Designing a minibinder for a Chironomini lipocalin domain

A loop threonine, flanked by proline and leucine, stands out as a polar spot in a largely oily site on this target, a lipocalin/cytosolic fatty-acid binding domain-containing protein from Chironomini. The binder has 69 residues and three helices. All structures and outcomes here are computed predictions, and none has been checked by experiment.

Target sequence: MFKQFLSVLVIFVSFKKLEFQLLQSGNCPVIYSVPNFNILAFSGTWYDVANIPIPTLNLGKCVSANYNVDSLNVVHISINYYDGKQMKQLNNAFTITNSTGAYYIQIPAVNMNFEFAIIDTDYSTYGVTYGCAKLGRLKIQLAWILSRKPTLSYNFYAKAISALKQRKLPYKNMKNITQTYCPTIY

Starting binder: QSEQEEFIFLFLISLALIAIEMYKNGEITKKELKETLREILKIYAKQNGKPPDEEEFEEAIREMIKQFE

Edits always refer to the binder. Each design is compared with the parent sequence, the best one so far.

1. What does Q4R/I28K/E56R do? It is predicted to diminish binding sharply. All three original residues only graze the target, with Q4 near target L90 and P108. The edits add considerable positive charge, but the variant has no reliable pose, so contacts cannot explain the result.

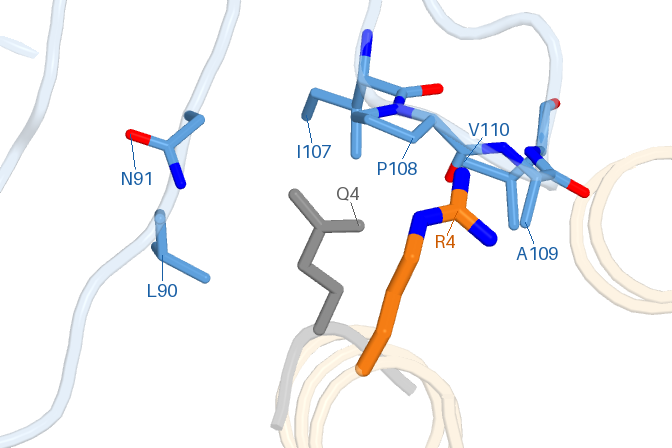
Q4R laid onto the earlier pose near target L90, N91 and P108, with the old side chain gray, the new one orange and target residues blue. Here and below, any dashes link polar atoms that lie close in one sampled model; the discussion ignores those that don't recur across predictions.

2. How does L10F/I40A/Q47L fare? It ranks level with the parent sequence. On helix 1, F10 keeps the backbone hydrogen bond to target T56 and adds contact with target F12. On helix 2, A40 loses target F5 and L47 loses target V110. Gains and losses may cancel.

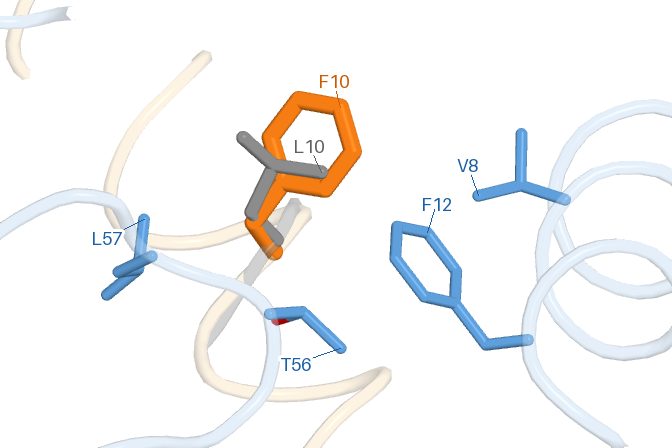
L10F with target F12, T56 and L57.

3. What follows from I13M/E56V/Q67N? The modelled interaction is essentially unchanged. M13 fills the same helix 1 position against target F5, V8, L9, F12 and T56, suggesting that another nonpolar side chain can serve. V56 settles against target F2 without evident benefit.

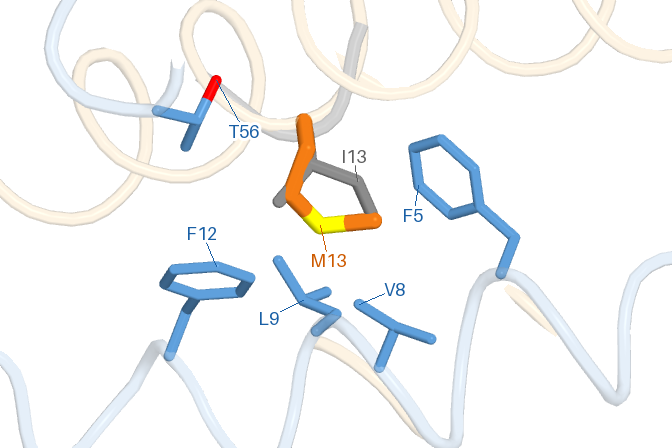
I13M with target F5, V8, L9, F12 and T56.

4. What about Q4E/I13E/F68H? The modelled interaction gets weaker. E13 loses target F5, L9 and F12, while H68, on helix 3, loses target L9 and only brushes V13. Polar groups probably suit this oily target helix poorly, though no edit is isolated.

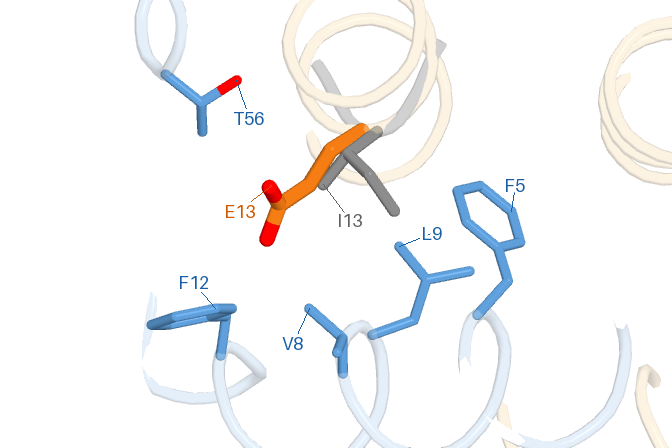
I13E with target F5, V8, L9, F12 and T56.

5. Where does M22I/E35P/A60G rank? It ranks lower. The shorter I22 hardly reaches target L23 and L138, which methionine covered, and P35 gives up a salt bridge to target R137. Proline and glycine may also unsettle helices 2 and 3.

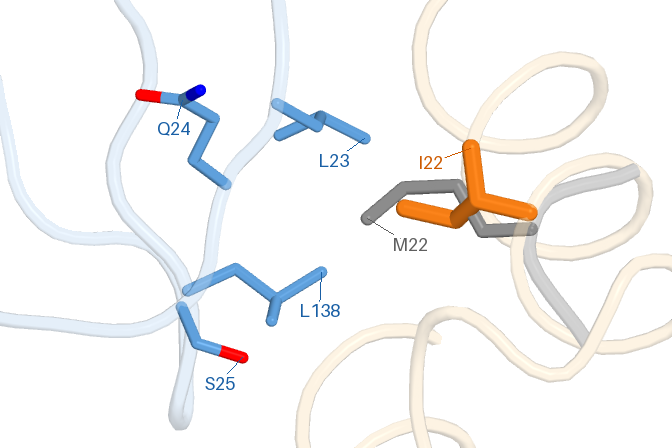
M22I with target L23, Q24, S25 and L138.

6. How does the calculation treat F9R/A19N/F57A? It strongly disfavors them, and yields no dependable pose. In the parent sequence, F9 lies against target Q4, F5 and V8, and F57 against target F2. Removing both rings plausibly strips nonpolar cover from that end of the target.

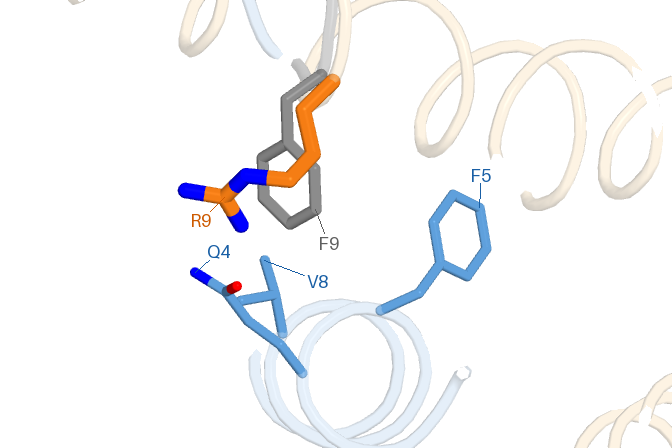
F9R laid onto the earlier pose near target Q4, F5 and V8.

7. What is the effect of I18E/K46R/M64K? It is predicted to boost binding, and this design becomes the parent sequence. Where helix 1's I18 made only nonpolar contacts, E18 hydrogen-bonds to the backbone of target Q21, L22 and L23. A carboxylate suits exposed backbone NH groups, even among oily side chains. R46 lies against target V110 and N111, while K64 leaves target F5, L6 and L9. The pose also shifts, so credit cannot go to E18 alone.

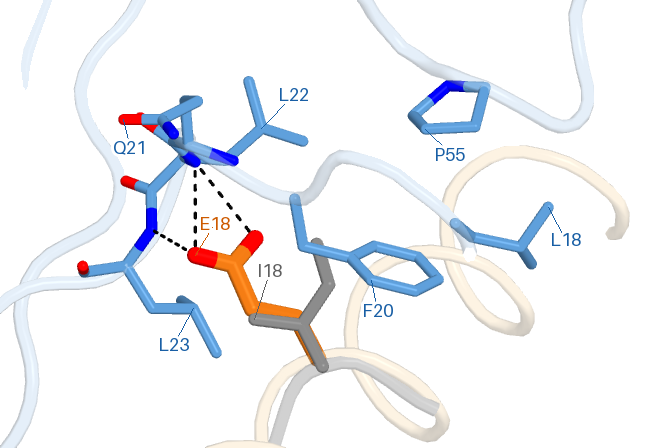
I18E with target F20, Q21, L22 and L23.

8. What happens with F7M/L17M/E58D? The modelled interaction gets much weaker. On helix 1, M7 loses target L59, Y81 and L90, and M17 trades target F20 for F12, K16 and L18. D58 leaves target F5. The pose shifts and binder F11 loses target F114 and L142, suggesting that the helix is displaced.

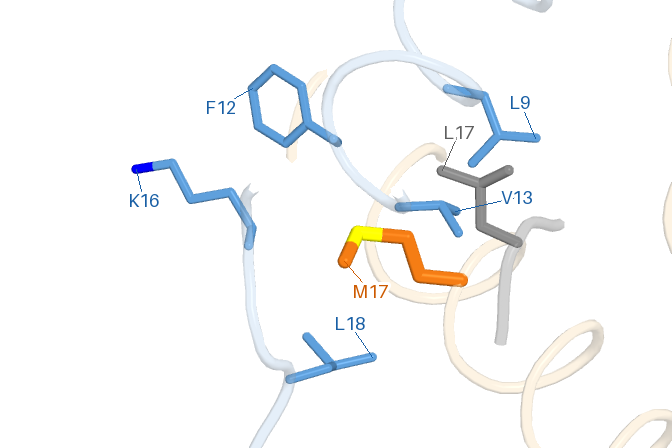
L17M with target F12, V13, K16 and L18, the old binder laid onto the new pose.

9. How does F7H/E27D/E32D compare? It ranks far lower, despite a new salt bridge from D32 to target R137. H7 abandons the pocket of target L57, L59, Y81 and L90, and binder F11 loses target F114. Histidine is probably too polar for that pocket, although the other edits may contribute.

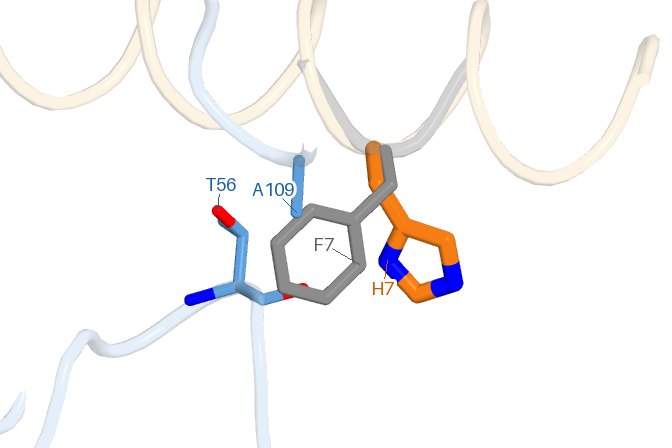
F7H with target T56 and A109, the old binder laid onto the new pose.

10. What comes of E32V/I43M/Q47L, all on helix 2? They are predicted to stabilize the complex, and this design is the new parent sequence. V32 gains a nonpolar contact with target L138, where glutamate only skimmed target R137. M43 retains target V110 and M112. L47 keeps target V110 but loses a backbone hydrogen bond to target A109. More nonpolar cover is a plausible, shared explanation.

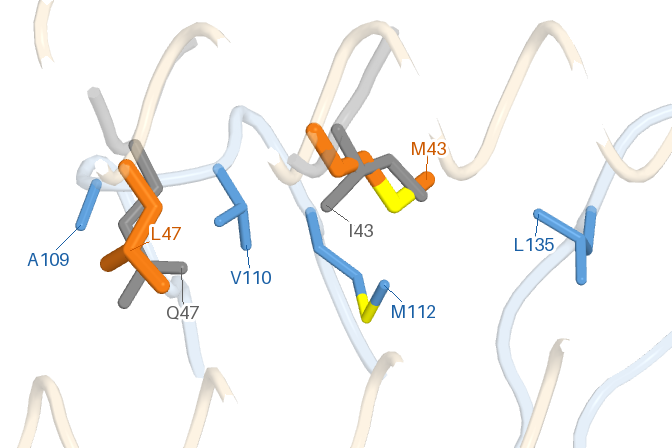
I43M and Q47L with target A109, V110 and M112.

11. What does L10S/S14A/F68L change? The ranking hardly moves. S10 keeps the hydrogen bond to target T56, which uses the backbone and so need not depend on leucine. A14 still touches target T56, while L68 keeps target L18 but loses P55 and T56.

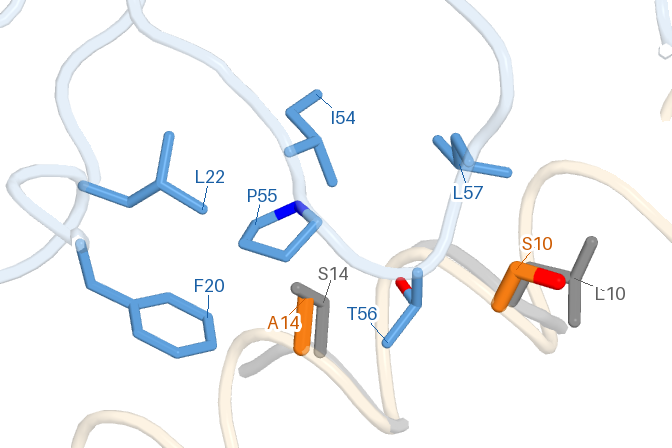
S14A and L10S with target P55, T56 and L57.

12. And L10S/V32Y/E39F? This combination is predicted to destabilize the complex severely. The pose shifts, Y32 leaves target L138, F39 lands on the target's P108 to N111 stretch, and S10 loses target T56. Since design 11 tolerates L10S, the bulky rings on helix 2 are the likelier cause.

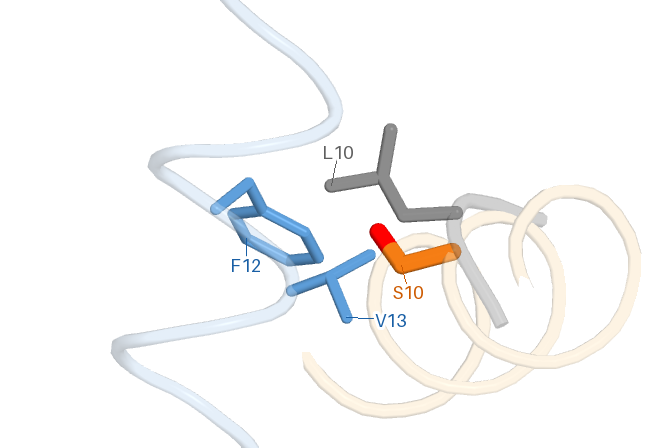
L10S with target F12 and V13, the old binder laid onto the new pose.

13. How does F7M/L10D/E69Q do? Predicted binding holds steady. M7 retains target L57, L59, Y81 and L90, and even D10 keeps the backbone bond to target T56. Methionine can therefore fit position 7, suggesting that design 8's drop involves its other edits or its different parent sequence.

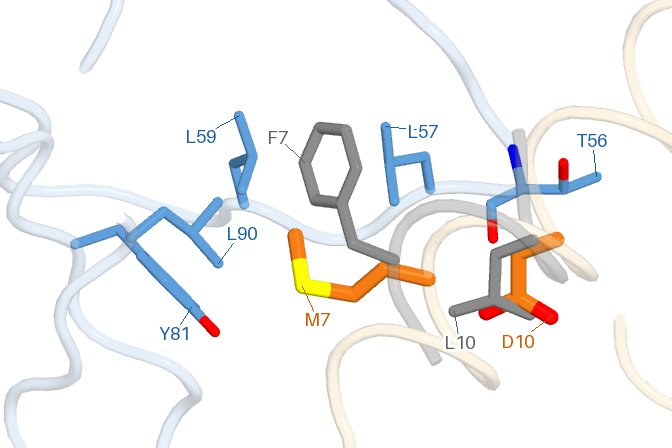
F7M and L10D with target T56, L57, L59, Y81 and L90.

14. What results from Q1M/E6R/F57M? The modelled interaction gets stronger, and the edits pass into the parent sequence. On helix 3, M57 reaches target F2, where F57 no longer had a stable contact. R6 only brushes target Y81, and binder M1 makes no lasting contact. The pose shifts and binder E3 gains a hydrogen bond to target Y81, so the benefit may be partly indirect.

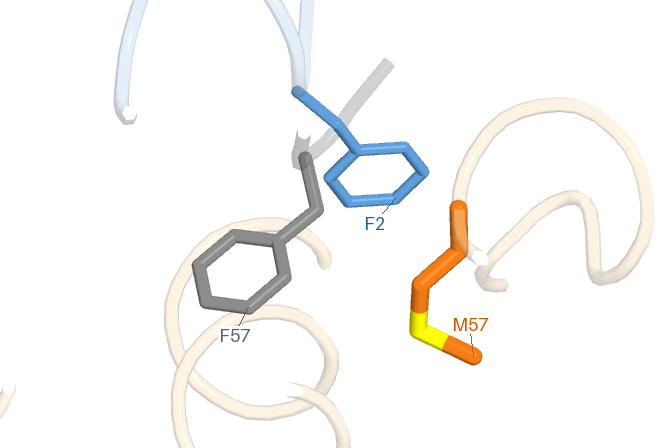
F57M with target F2, the old binder laid onto the new pose.

15. Where does K31L/E35Q/E63Q land? It ranks about the same. Salt bridges from E35 to target R137 and from E63 to target K3 disappear, as does the like-charge pairing of K31 with target R137. These charges may matter little, or their effects may offset.

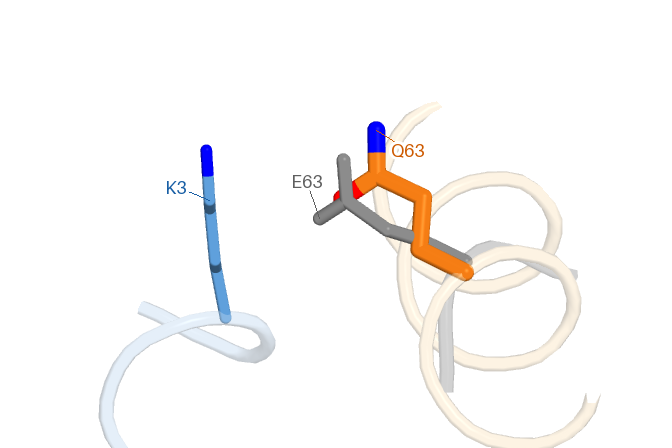
E63Q with target K3.

16. What does D53E/M57L/E59T bring? The calculation disfavors it. L57 touches target F5 instead of F2, binder F9 and L12 lose target F5, and E53 and T59 lose faint contacts. Methionine's flexibility may suit this corner better than branched leucine, though L57 is never tried alone.

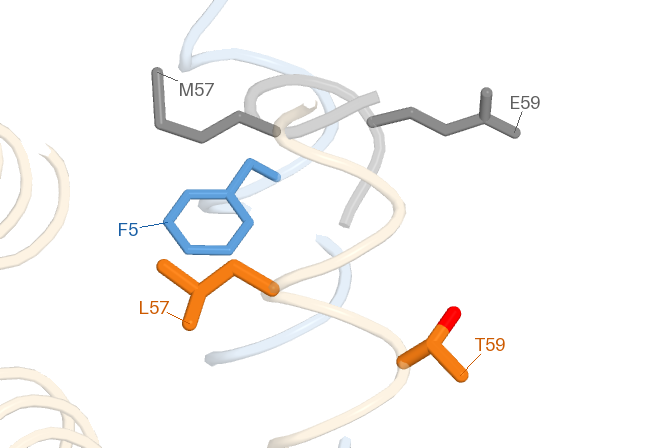
M57L and E59T with target F5, the old binder laid onto the new pose.

The best overall is design 14, which also carries the edits of designs 7 and 10. It ranks far higher than the start and has a confidently predicted interface.

Final binder: MSEQERFIFLFLISLALEAIEMYKNGEITKKVLKETLREILKMYARLNGKPPDEEEMEEAIREKIKQFE

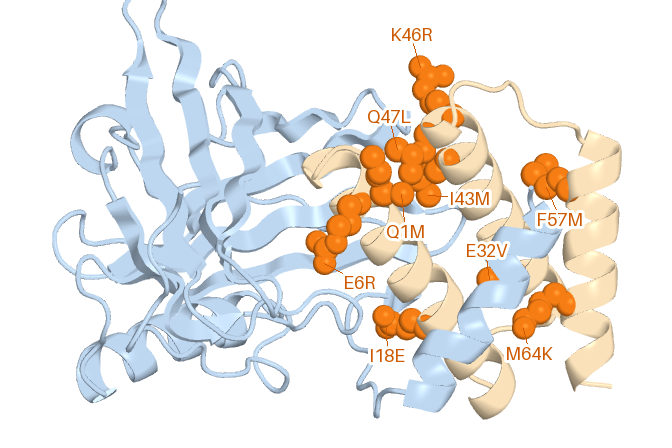
The whole final complex, with the target pale blue, the binder pale orange and side chains that differ from the start as orange spheres.

The predictions favor a mostly nonpolar helix 1 as the core of the interface. Binder position 7 takes phenylalanine, or in one setting methionine, against target L57, L59 and L90. Binder F11, never varied, meets target I54, M112 and F114. Binder F9 and an isoleucine or methionine at 13 cover the target helix around F5. Glutamate at 18 supplies backbone hydrogen bonds to target Q21, L22 and L23, while position 10 bonds to target T56 through its backbone and accepts varied side chains.

Around this core, the favored combinations put binder M22 and V32 against target L138, M43, R46 and L47 around target V110, and M57 against target F2. The salt bridges at the rim appear dispensable when the nearby like charge goes too. Although the evidence comes from grouped edits, the predictions argue against polar side chains at binder positions 7, 9 and 13, large rings at 32 and 39 together, and proline or glycine within the helices.